# Mutating a minibinder against a PC4-like domain

The target is a protein from an unclassified Spirochaetota bacterium that contains a transcriptional coactivator p15 (PC4) C-terminal domain.

Target sequence: MAVLIKDIQRNNNEIIRIEVSEFKGKELINLRIWYVAGRDMDGTDIYKPTQKGVALNLSEFSELKDGIDKLEAYIKDKTSGTVPEQPAPVNKADYSEGIPDQEEEETEDKE

The starting binder has 68 residues, forming an N-terminal loop and three helices.

Starting sequence: GEEEFEYEADDLTIEEVVELIVDVLAKILGGENVEEIRKFVRELAKKIGNKRVLYAILLILEALLDSN

The target's site has a helical part, running from Glu60 to Thr79, and a strand part that includes Arg10, Leu31, Ile33 and Val54. All structures and outcomes here are computed rather than measured, with each change judged by how a structure prediction model rates the interface.

Each mutant is built on and compared with the reference, the best design up to that point. Mutations always refer to the binder.

## E36W, R52S and A56E

In the starting binder, Glu36 forms a salt bridge with target Lys78, Arg52 pairs with target Glu60, and Ala56 rests against target Leu64. Following these mutations, the binder is predicted to bind far less tightly. The model cannot place it reliably, so its contacts are unknown. Removing salt bridges while putting a charge beside a leucine is a plausible cause.

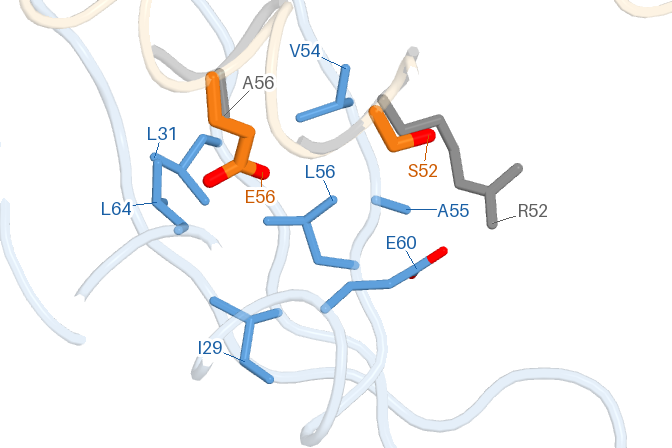
R52S and A56E, overlaid on the earlier pose near target Val54, Glu60 and Leu64, with old side chains gray, new ones orange and target residues blue. In every panel, a dashed line is a polar contact in that particular model; the discussion ignores those that don't recur across predictions.

## E3S, E6S, R52K and D66N

Binder Glu3 has no steady contact, Glu6 and Asp66 only graze the target, and Arg52 meets target Val54 and Glu60. The predicted effect on affinity is beneficial, and this mutant becomes the reference.

Binder Lys52 keeps the old contacts, reaches target Leu56 and hydrogen-bonds to the backbone of target Ala55. Binder Asn66 bonds to the backbone of target Arg10, and Ser6 meets target Lys52. These additions may outweigh the loss of binder Tyr7's contacts with target Arg32, though no mutation can be credited alone.

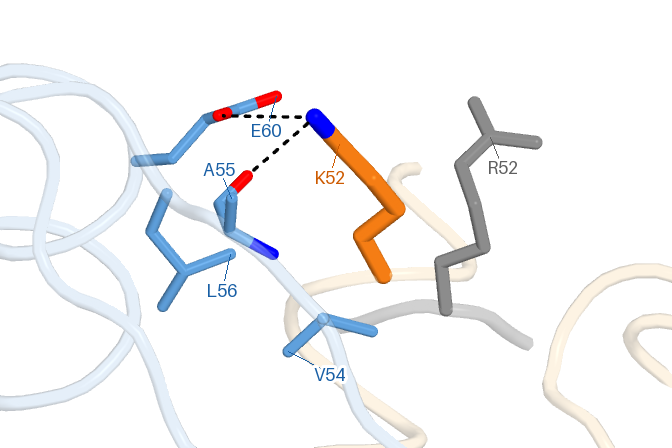
R52K beside target Val54, Ala55, Leu56 and Glu60.

## E4S, E8T and I57M

In the reference, Glu4 has no steady partner, Glu8 lies against target Gln51, and Ile57 touches target Leu64. The mutant's complex is predicted to be tighter, and it becomes the reference.

Binder Ser4 and Thr8 behave like their predecessors, while Met57 spans target Leu64, Gly67, Ile68 and Leu71. A flexible, unbranched side chain may suit the hollow that glycine leaves on a helix, although the loop mutations could also contribute.

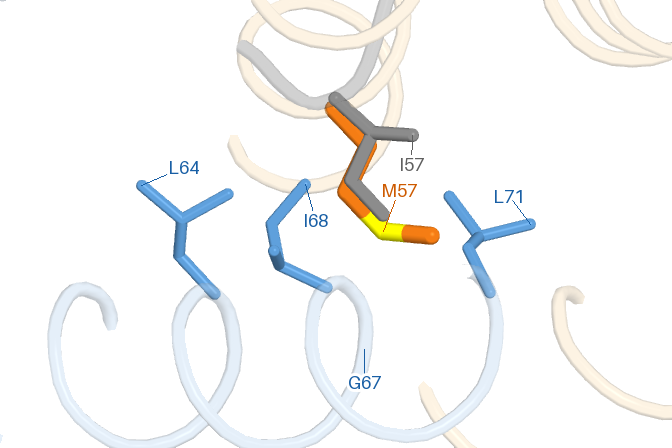
I57M among target Leu64, Gly67, Ile68 and Leu71.

## F40W, K52L, V53I and E62G

Binder Phe40 contacts target Tyr74, Lys52 pairs with target Glu60, Val53 sits against target Glu60, Glu63 and Leu64, and Glu62 pairs with target Arg10. This mutant is a weaker predicted hit than the reference.

Binder Trp40 additionally reaches target Lys70 and Leu71, and Ile53 keeps valine's partners. However, Leu52 and Gly62 cannot form salt bridges, and the extra nonpolar contact apparently does not compensate.

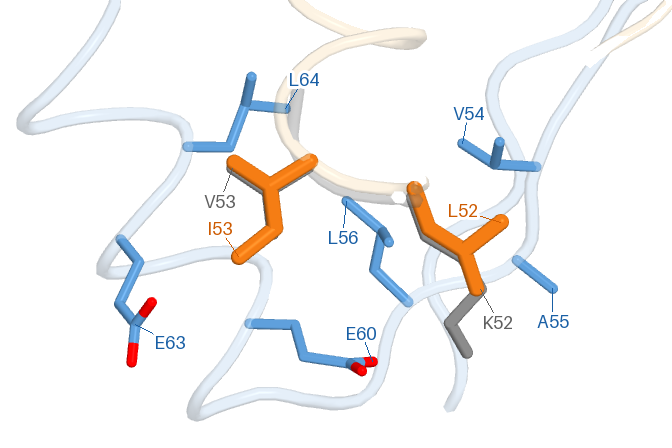
V53I and K52L near target Val54, Glu60, Glu63 and Leu64.

## I37D, A56L and E62F

Binder Ile37 leans on target Tyr74, Ala56 on target Leu64, and Glu62 pairs with target Arg10. After these mutations, the modelled interface is much less stable.

Binder Asp37 hydrogen-bonds to target Tyr74, and Leu56 reaches target Leu31, Val54, Leu56 and Leu64, but Phe62 finds no steady partner. The whole binder shifts, and its Tyr55 loses target Lys52 and Gly53. Leucine may touch more residues simply because it is too large for the space.

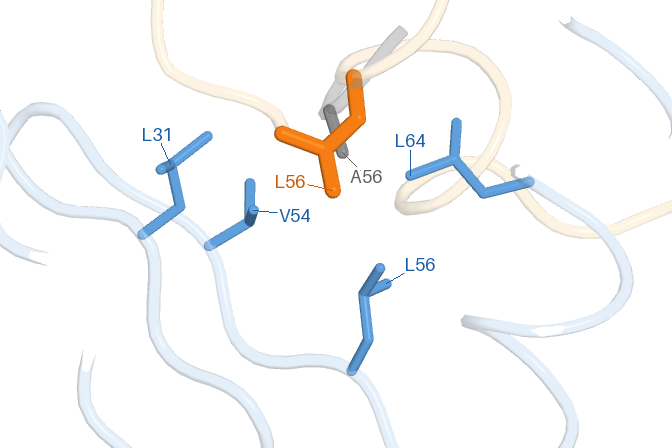
A56L among target Leu31, Val54, Leu56 and Leu64.

## F40N, I48A and V53L

Binder Phe40 contacts target Tyr74, Ile48 skims target Glu63 and Gly67, and Val53 meets target Glu60, Glu63 and Leu64. Of the reference and this mutant, the better predicted binder is the reference, by a wide margin.

Binder Asn40 and Leu53 keep the same partners, and Ala48 still skims target Glu63. Elsewhere, binder Leu25 and Leu29 lose target Tyr74. Replacing the phenyl ring with a small amide may loosen the hydrophobic cluster around that tyrosine.

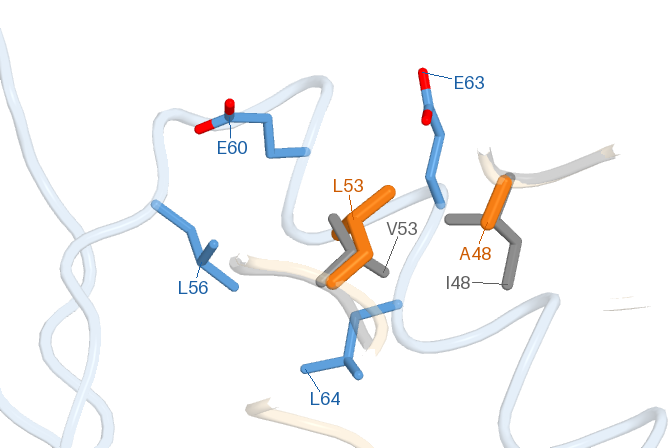
V53L and I48A near target Glu60, Glu63 and Leu64, with the old binder overlaid on the new pose.

## S6D, Y7F, T8A and K52R

In the binder's loop, Ser6 now has no steady contact, Tyr7 brushes target Lys52, and Thr8 touches target Gln51. Binder Lys52 bonds to target Ala55 and Glu60. Following these mutations, the binder is predicted to bind about as tightly, so the reference stays.

Binder Asp6 gains a salt bridge with target Lys52, while Phe7 and Ala8 preserve the old contacts. Binder Arg52 keeps target Glu60 but loses Ala55 and Leu56. The gain and losses may cancel, or each may matter little.

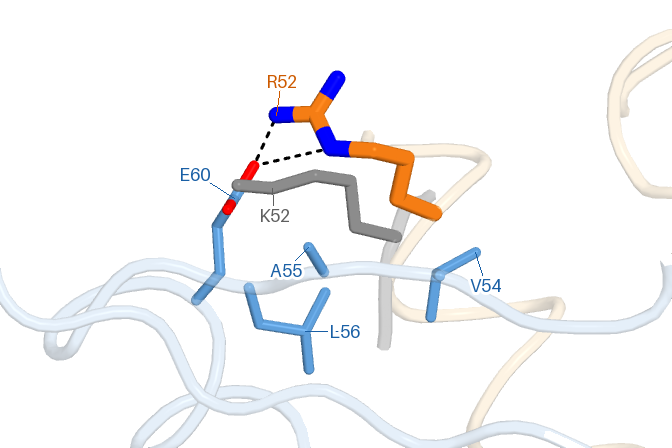
K52R beside target Val54, Ala55, Leu56 and Glu60.

## L29S, F40Y, N50L and Y55E

Binder Leu29 nestles among target Tyr74, Ile75 and Lys78, and Phe40 also meets Tyr74. Binder Asn50 hydrogen-bonds to target Glu60, and Tyr55 covers target Lys52, Gly53 and Val54. The predicted effect on affinity is strongly detrimental.

No dependable binding arrangement emerges. The mutations probably strip nonpolar surface from both parts of the interface, and leucine cannot replace asparagine's hydrogen bond.

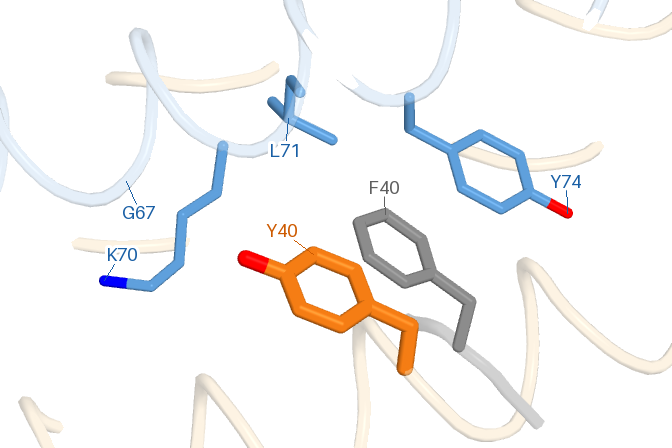
F40Y, overlaid on the earlier pose near target Gly67, Lys70, Leu71 and Tyr74.

## L29M, E36S, Y55F and L59K

Binder Leu29 and Glu36 both engage target Lys78, the latter through a salt bridge. On the strands, binder Tyr55 covers target Lys52 to Val54, and Leu59 touches target Ile33. The mutant's complex is predicted to be far looser.

Binder Met29 keeps leucine's partners and adds target Thr79. However, Ser36 trades the salt bridge for a backbone hydrogen bond with target Tyr74, Phe55 retains only target Val54, and Lys59 approaches target Arg10. Repulsion between these positive charges probably compounds the losses.

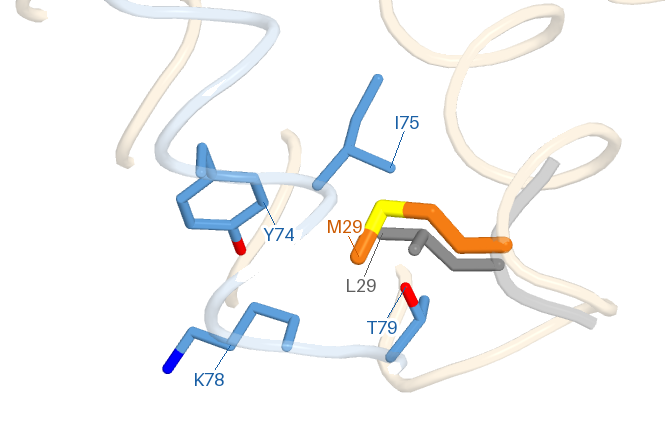
L29M beside target Tyr74, Ile75, Lys78 and Thr79.

## G1S, L64Y and S67Q

Binder Gly1 and Ser67 have no steady contacts, and Leu64 only grazes target Ile75. This mutant is a stronger predicted hit and becomes the reference.

Binder Ser1 remains free, Tyr64 still grazes target Ile75, and Gln67 lightly meets target Ile8 and Gln9. Such faint contacts do not explain the improvement.

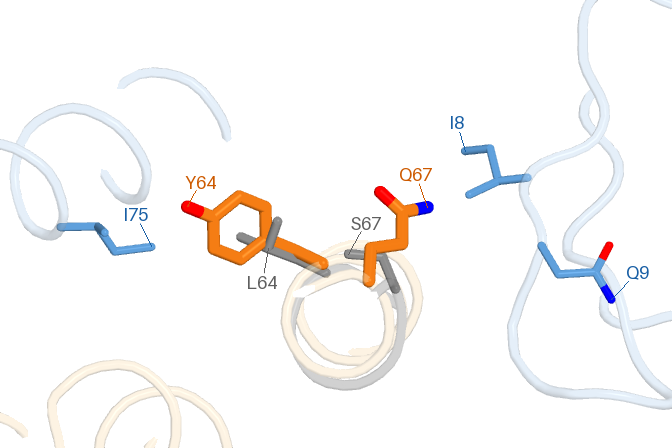
S67Q and L64Y near target Ile8, Gln9 and Ile75.

## E36K, I37A, L44F and K52P

Binder Glu36 pairs with target Lys78, Ile37 touches target Tyr74, Leu44 lies against target Lys70 and Leu71, and Lys52 pairs with target Glu60. After these mutations, the modelled interface is less stable.

Binder Lys36 contacts target Asp109 instead, Ala37 scarcely reaches target Tyr74, Phe44 keeps only target Leu71, and Pro52 only target Val54. The lost salt bridges are a likely cost, and proline, which lacks a backbone NH, may also disturb the third helix.

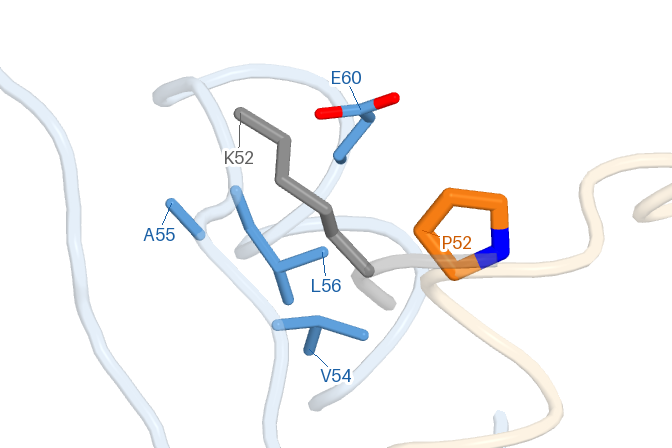
K52P beside target Val54, Ala55, Leu56 and Glu60.

## L29G, F40Y and N50E

Binder Leu29 and Phe40 both touch target Tyr74, and Asn50 hydrogen-bonds to target Glu60. Between the reference and this mutant, the prediction strongly favors the reference.

Binder Tyr40 adds a hydrogen bond to the backbone of target Lys70, but Gly29 has no steady contact and Leu25 loses target Tyr74. Binder Glu50 places a negative charge beside target Glu60. Lost packing and repulsion probably outweigh the new bond.

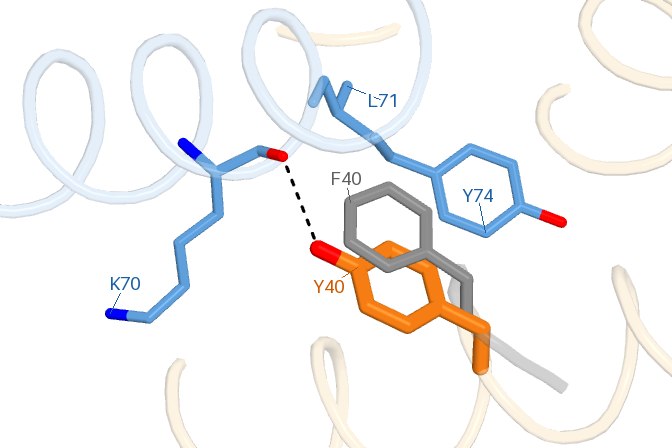
F40Y beside target Lys70, Leu71 and Tyr74.

## L44Y, A56Q and A63V

Binder Leu44 meets target Lys70 and Leu71, Ala56 now fits against target Leu31 and Leu64, and Ala63 skims target Ile8, Gln9 and Ile16. Following these mutations, the binder is predicted to bind far less tightly.

Binder Tyr44 hydrogen-bonds to target Asp66 and the Gly67 backbone but leaves Leu71. Binder Val63 presses on target Ile16, and Gln56 lies among target Leu31, Val54 and Leu64. Crowding a polar amide into these nonpolar surroundings is probably costly.

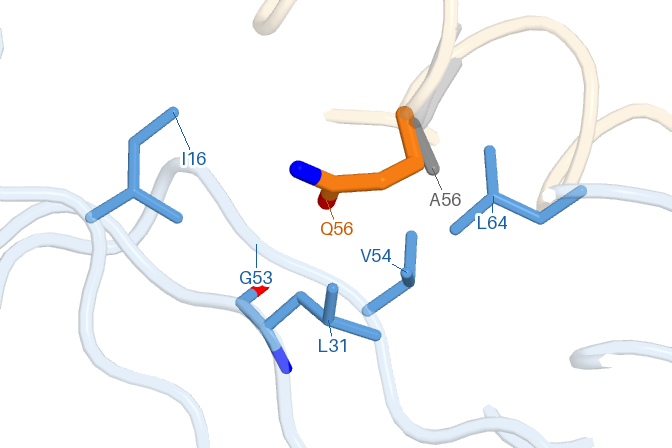
A56Q near target Leu31, Val54 and Leu64, with the old binder overlaid on the new pose.

## Y55A, L59V and E62R

Binder Tyr55 covers target Gly53 and Val54, Leu59 contacts target Leu31 and Ile33, and Glu62 pairs with target Arg10. The expected effect on affinity is strongly detrimental.

The binder shifts position. Its Ala55 hardly reaches target Val54, Val59 contacts target Ile16 instead, and Arg62 only brushes target Arg10. Smaller side chains and a reversed charge plausibly loosen its hold on the strands.

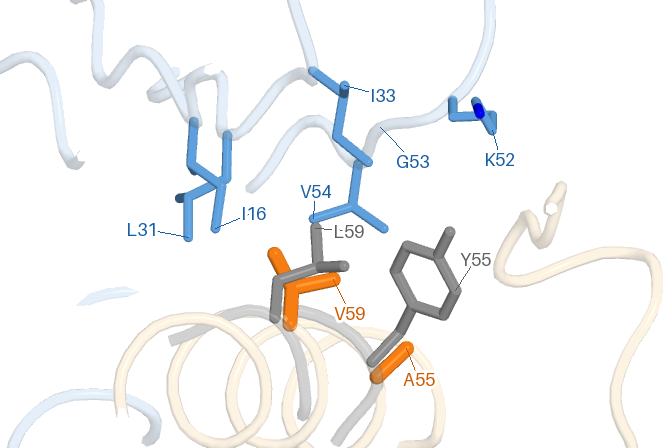
L59V and Y55A near target Ile16, Leu31, Ile33, Gly53 and Val54.

## A56V, E62R and Q67N

Binder Ala56 sits against target Leu31 and Leu64, Glu62 pairs with target Arg10, and Gln67 grazes target Ile8 and Gln9. The mutant's complex is predicted to be much looser.

Binder Val56 touches target Val54 and Leu64, while Arg62 and Asn67 have no steady partners. Binder Tyr55, Leu59 and Ile60 each lose contact with a strand residue. Valine may wedge the surfaces apart, but its effect cannot be separated from the charge reversal.

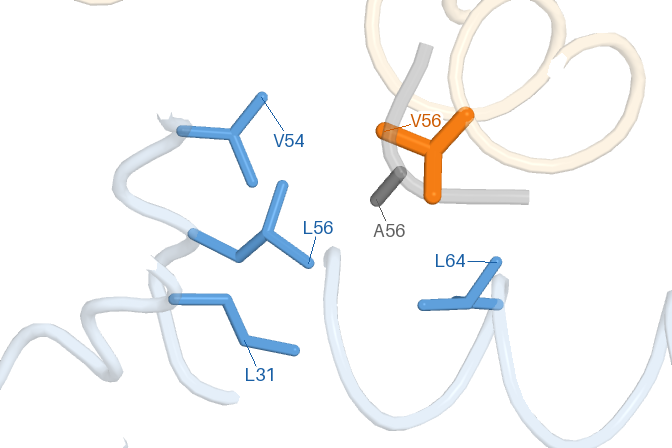
A56V among target Leu31, Val54, Leu56 and Leu64.

## S1D, S3D, T8E and L25Y

Binder Ser1 is free, Ser3 now hydrogen-bonds to target Arg10, Thr8 touches target Gln51 and Lys52, and Leu25 meets target Tyr74 and Ile75. This mutant is a much weaker predicted hit.

Neither new aspartate finds a steady partner, and binder Glu8 keeps only target Gln51. Binder Tyr25 adds a hydrogen bond to the backbone of target Leu71, but Ile37 loses target Tyr74. The larger ring may disrupt its neighbors, and the more acidic loop may also contribute.

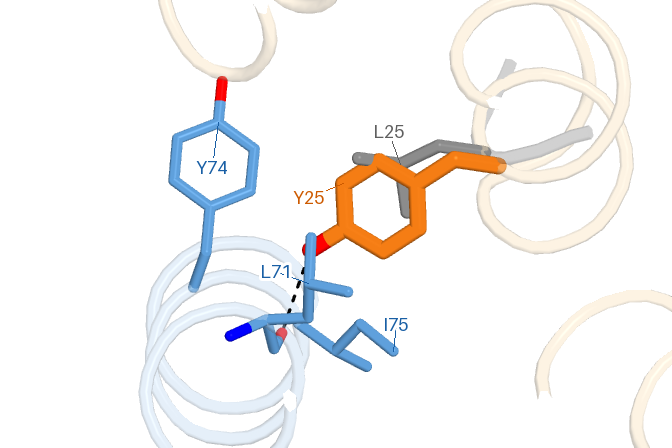
L25Y beside target Leu71, Tyr74 and Ile75.

## T8W, K52Y, Y55M and I60L

Binder Thr8 touches target Gln51 and Lys52, while the binder's own Lys52 bonds to target Ala55 and Glu60. Binder Tyr55 covers target Gly53 and Val54, and Ile60 meets target Leu31, Leu64 and Ile68. After these mutations, the modelled interface is less stable.

Binder Leu60 preserves isoleucine's contacts, but Trp8 keeps only target Lys52, and Tyr52 and Met55 merely skim the surface. Losing the polar bonds at position 52 and the ring at 55 is the likeliest explanation.

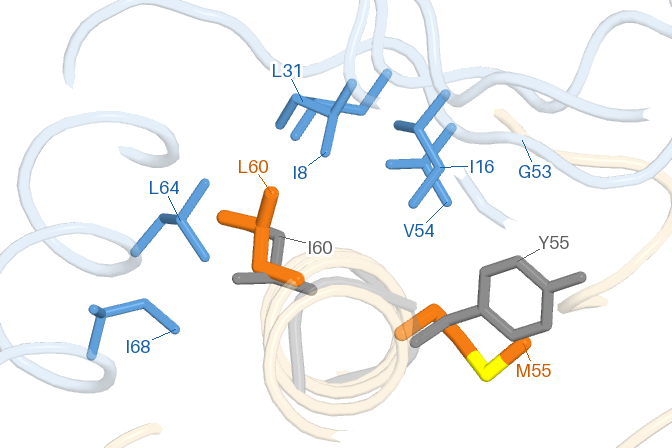
I60L and Y55M near target Leu31, Gly53, Val54, Leu64 and Ile68.

## S4G, A9M, I37T and N68Q

Binder Ser4 and Asn68 have no steady contacts, Ala9 grazes target Val54, and Ile37 leans on target Tyr74. Neither this mutant nor the reference is clearly the better predicted binder, so the reference stays.

Binder Thr37 keeps its contact with target Tyr74 and adds hydrogen bonding, Met9 settles against target Val54, Gly4 brushes target Arg10, and Gln68 remains free. Threonine's branched shape may let it stand in for isoleucine, but the added contacts bring no clear gain.

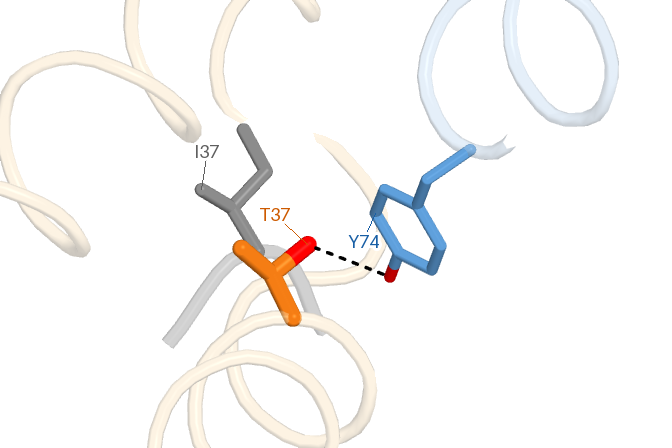
I37T beside target Tyr74.

## The final design

The best design is the reference established by G1S, L64Y and S67Q, which also carries E3S, E4S, E6S, E8T, R52K, I57M and D66N. It ranks far above the starting binder, and its interface is predicted with confidence.

Final sequence: SESSFSYTADDLTIEEVVELIVDVLAKILGGENVEEIRKFVRELAKKIGNKKVLYAMLLILEAYLNQN

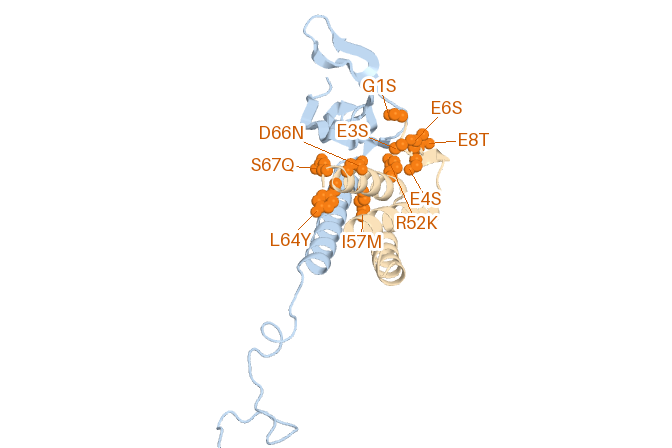
The final complex, with the target pale blue, the binder pale orange and side chains that differ from the start shown as orange spheres.

## What this target wants from a binder

Because every mutant combines several changes, preferences at single positions are inferences.

The predictions favor a nonpolar face on the binder's third helix, with Val53, Met57, Ile60 and Leu61 covering the target's helical surface from Leu64 to Leu71. Binder Tyr55 and Leu59 cover the strands at Gly53, Val54, Leu31 and Ile33. Binder position 56 appears to need a small residue, since every mutant replacing its alanine fares far worse.

Around target Leu71, Tyr74 and Ile75, the predictions favor leucines at binder positions 25, 29 and 44, phenylalanine at 40, and isoleucine or possibly threonine at 37.

They also favor complementary charges around this core: binder Glu36 for target Lys78, Glu62 for target Arg10, and lysine or arginine at 52 for target Glu60. Neutral polar groups complete the pattern, with binder Asn50 bonding to target Glu60, and Ser3 and Asn66 to target Arg10.

The changes to avoid, on these predictions, are placing like charges beside target Arg10 or Glu60, enlarging binder Ala56, and shrinking or adding charge to the large nonpolar side chains. Extra hydrogen bonds or contacts are no assurance of tighter predicted binding when existing packing or salt bridges are lost.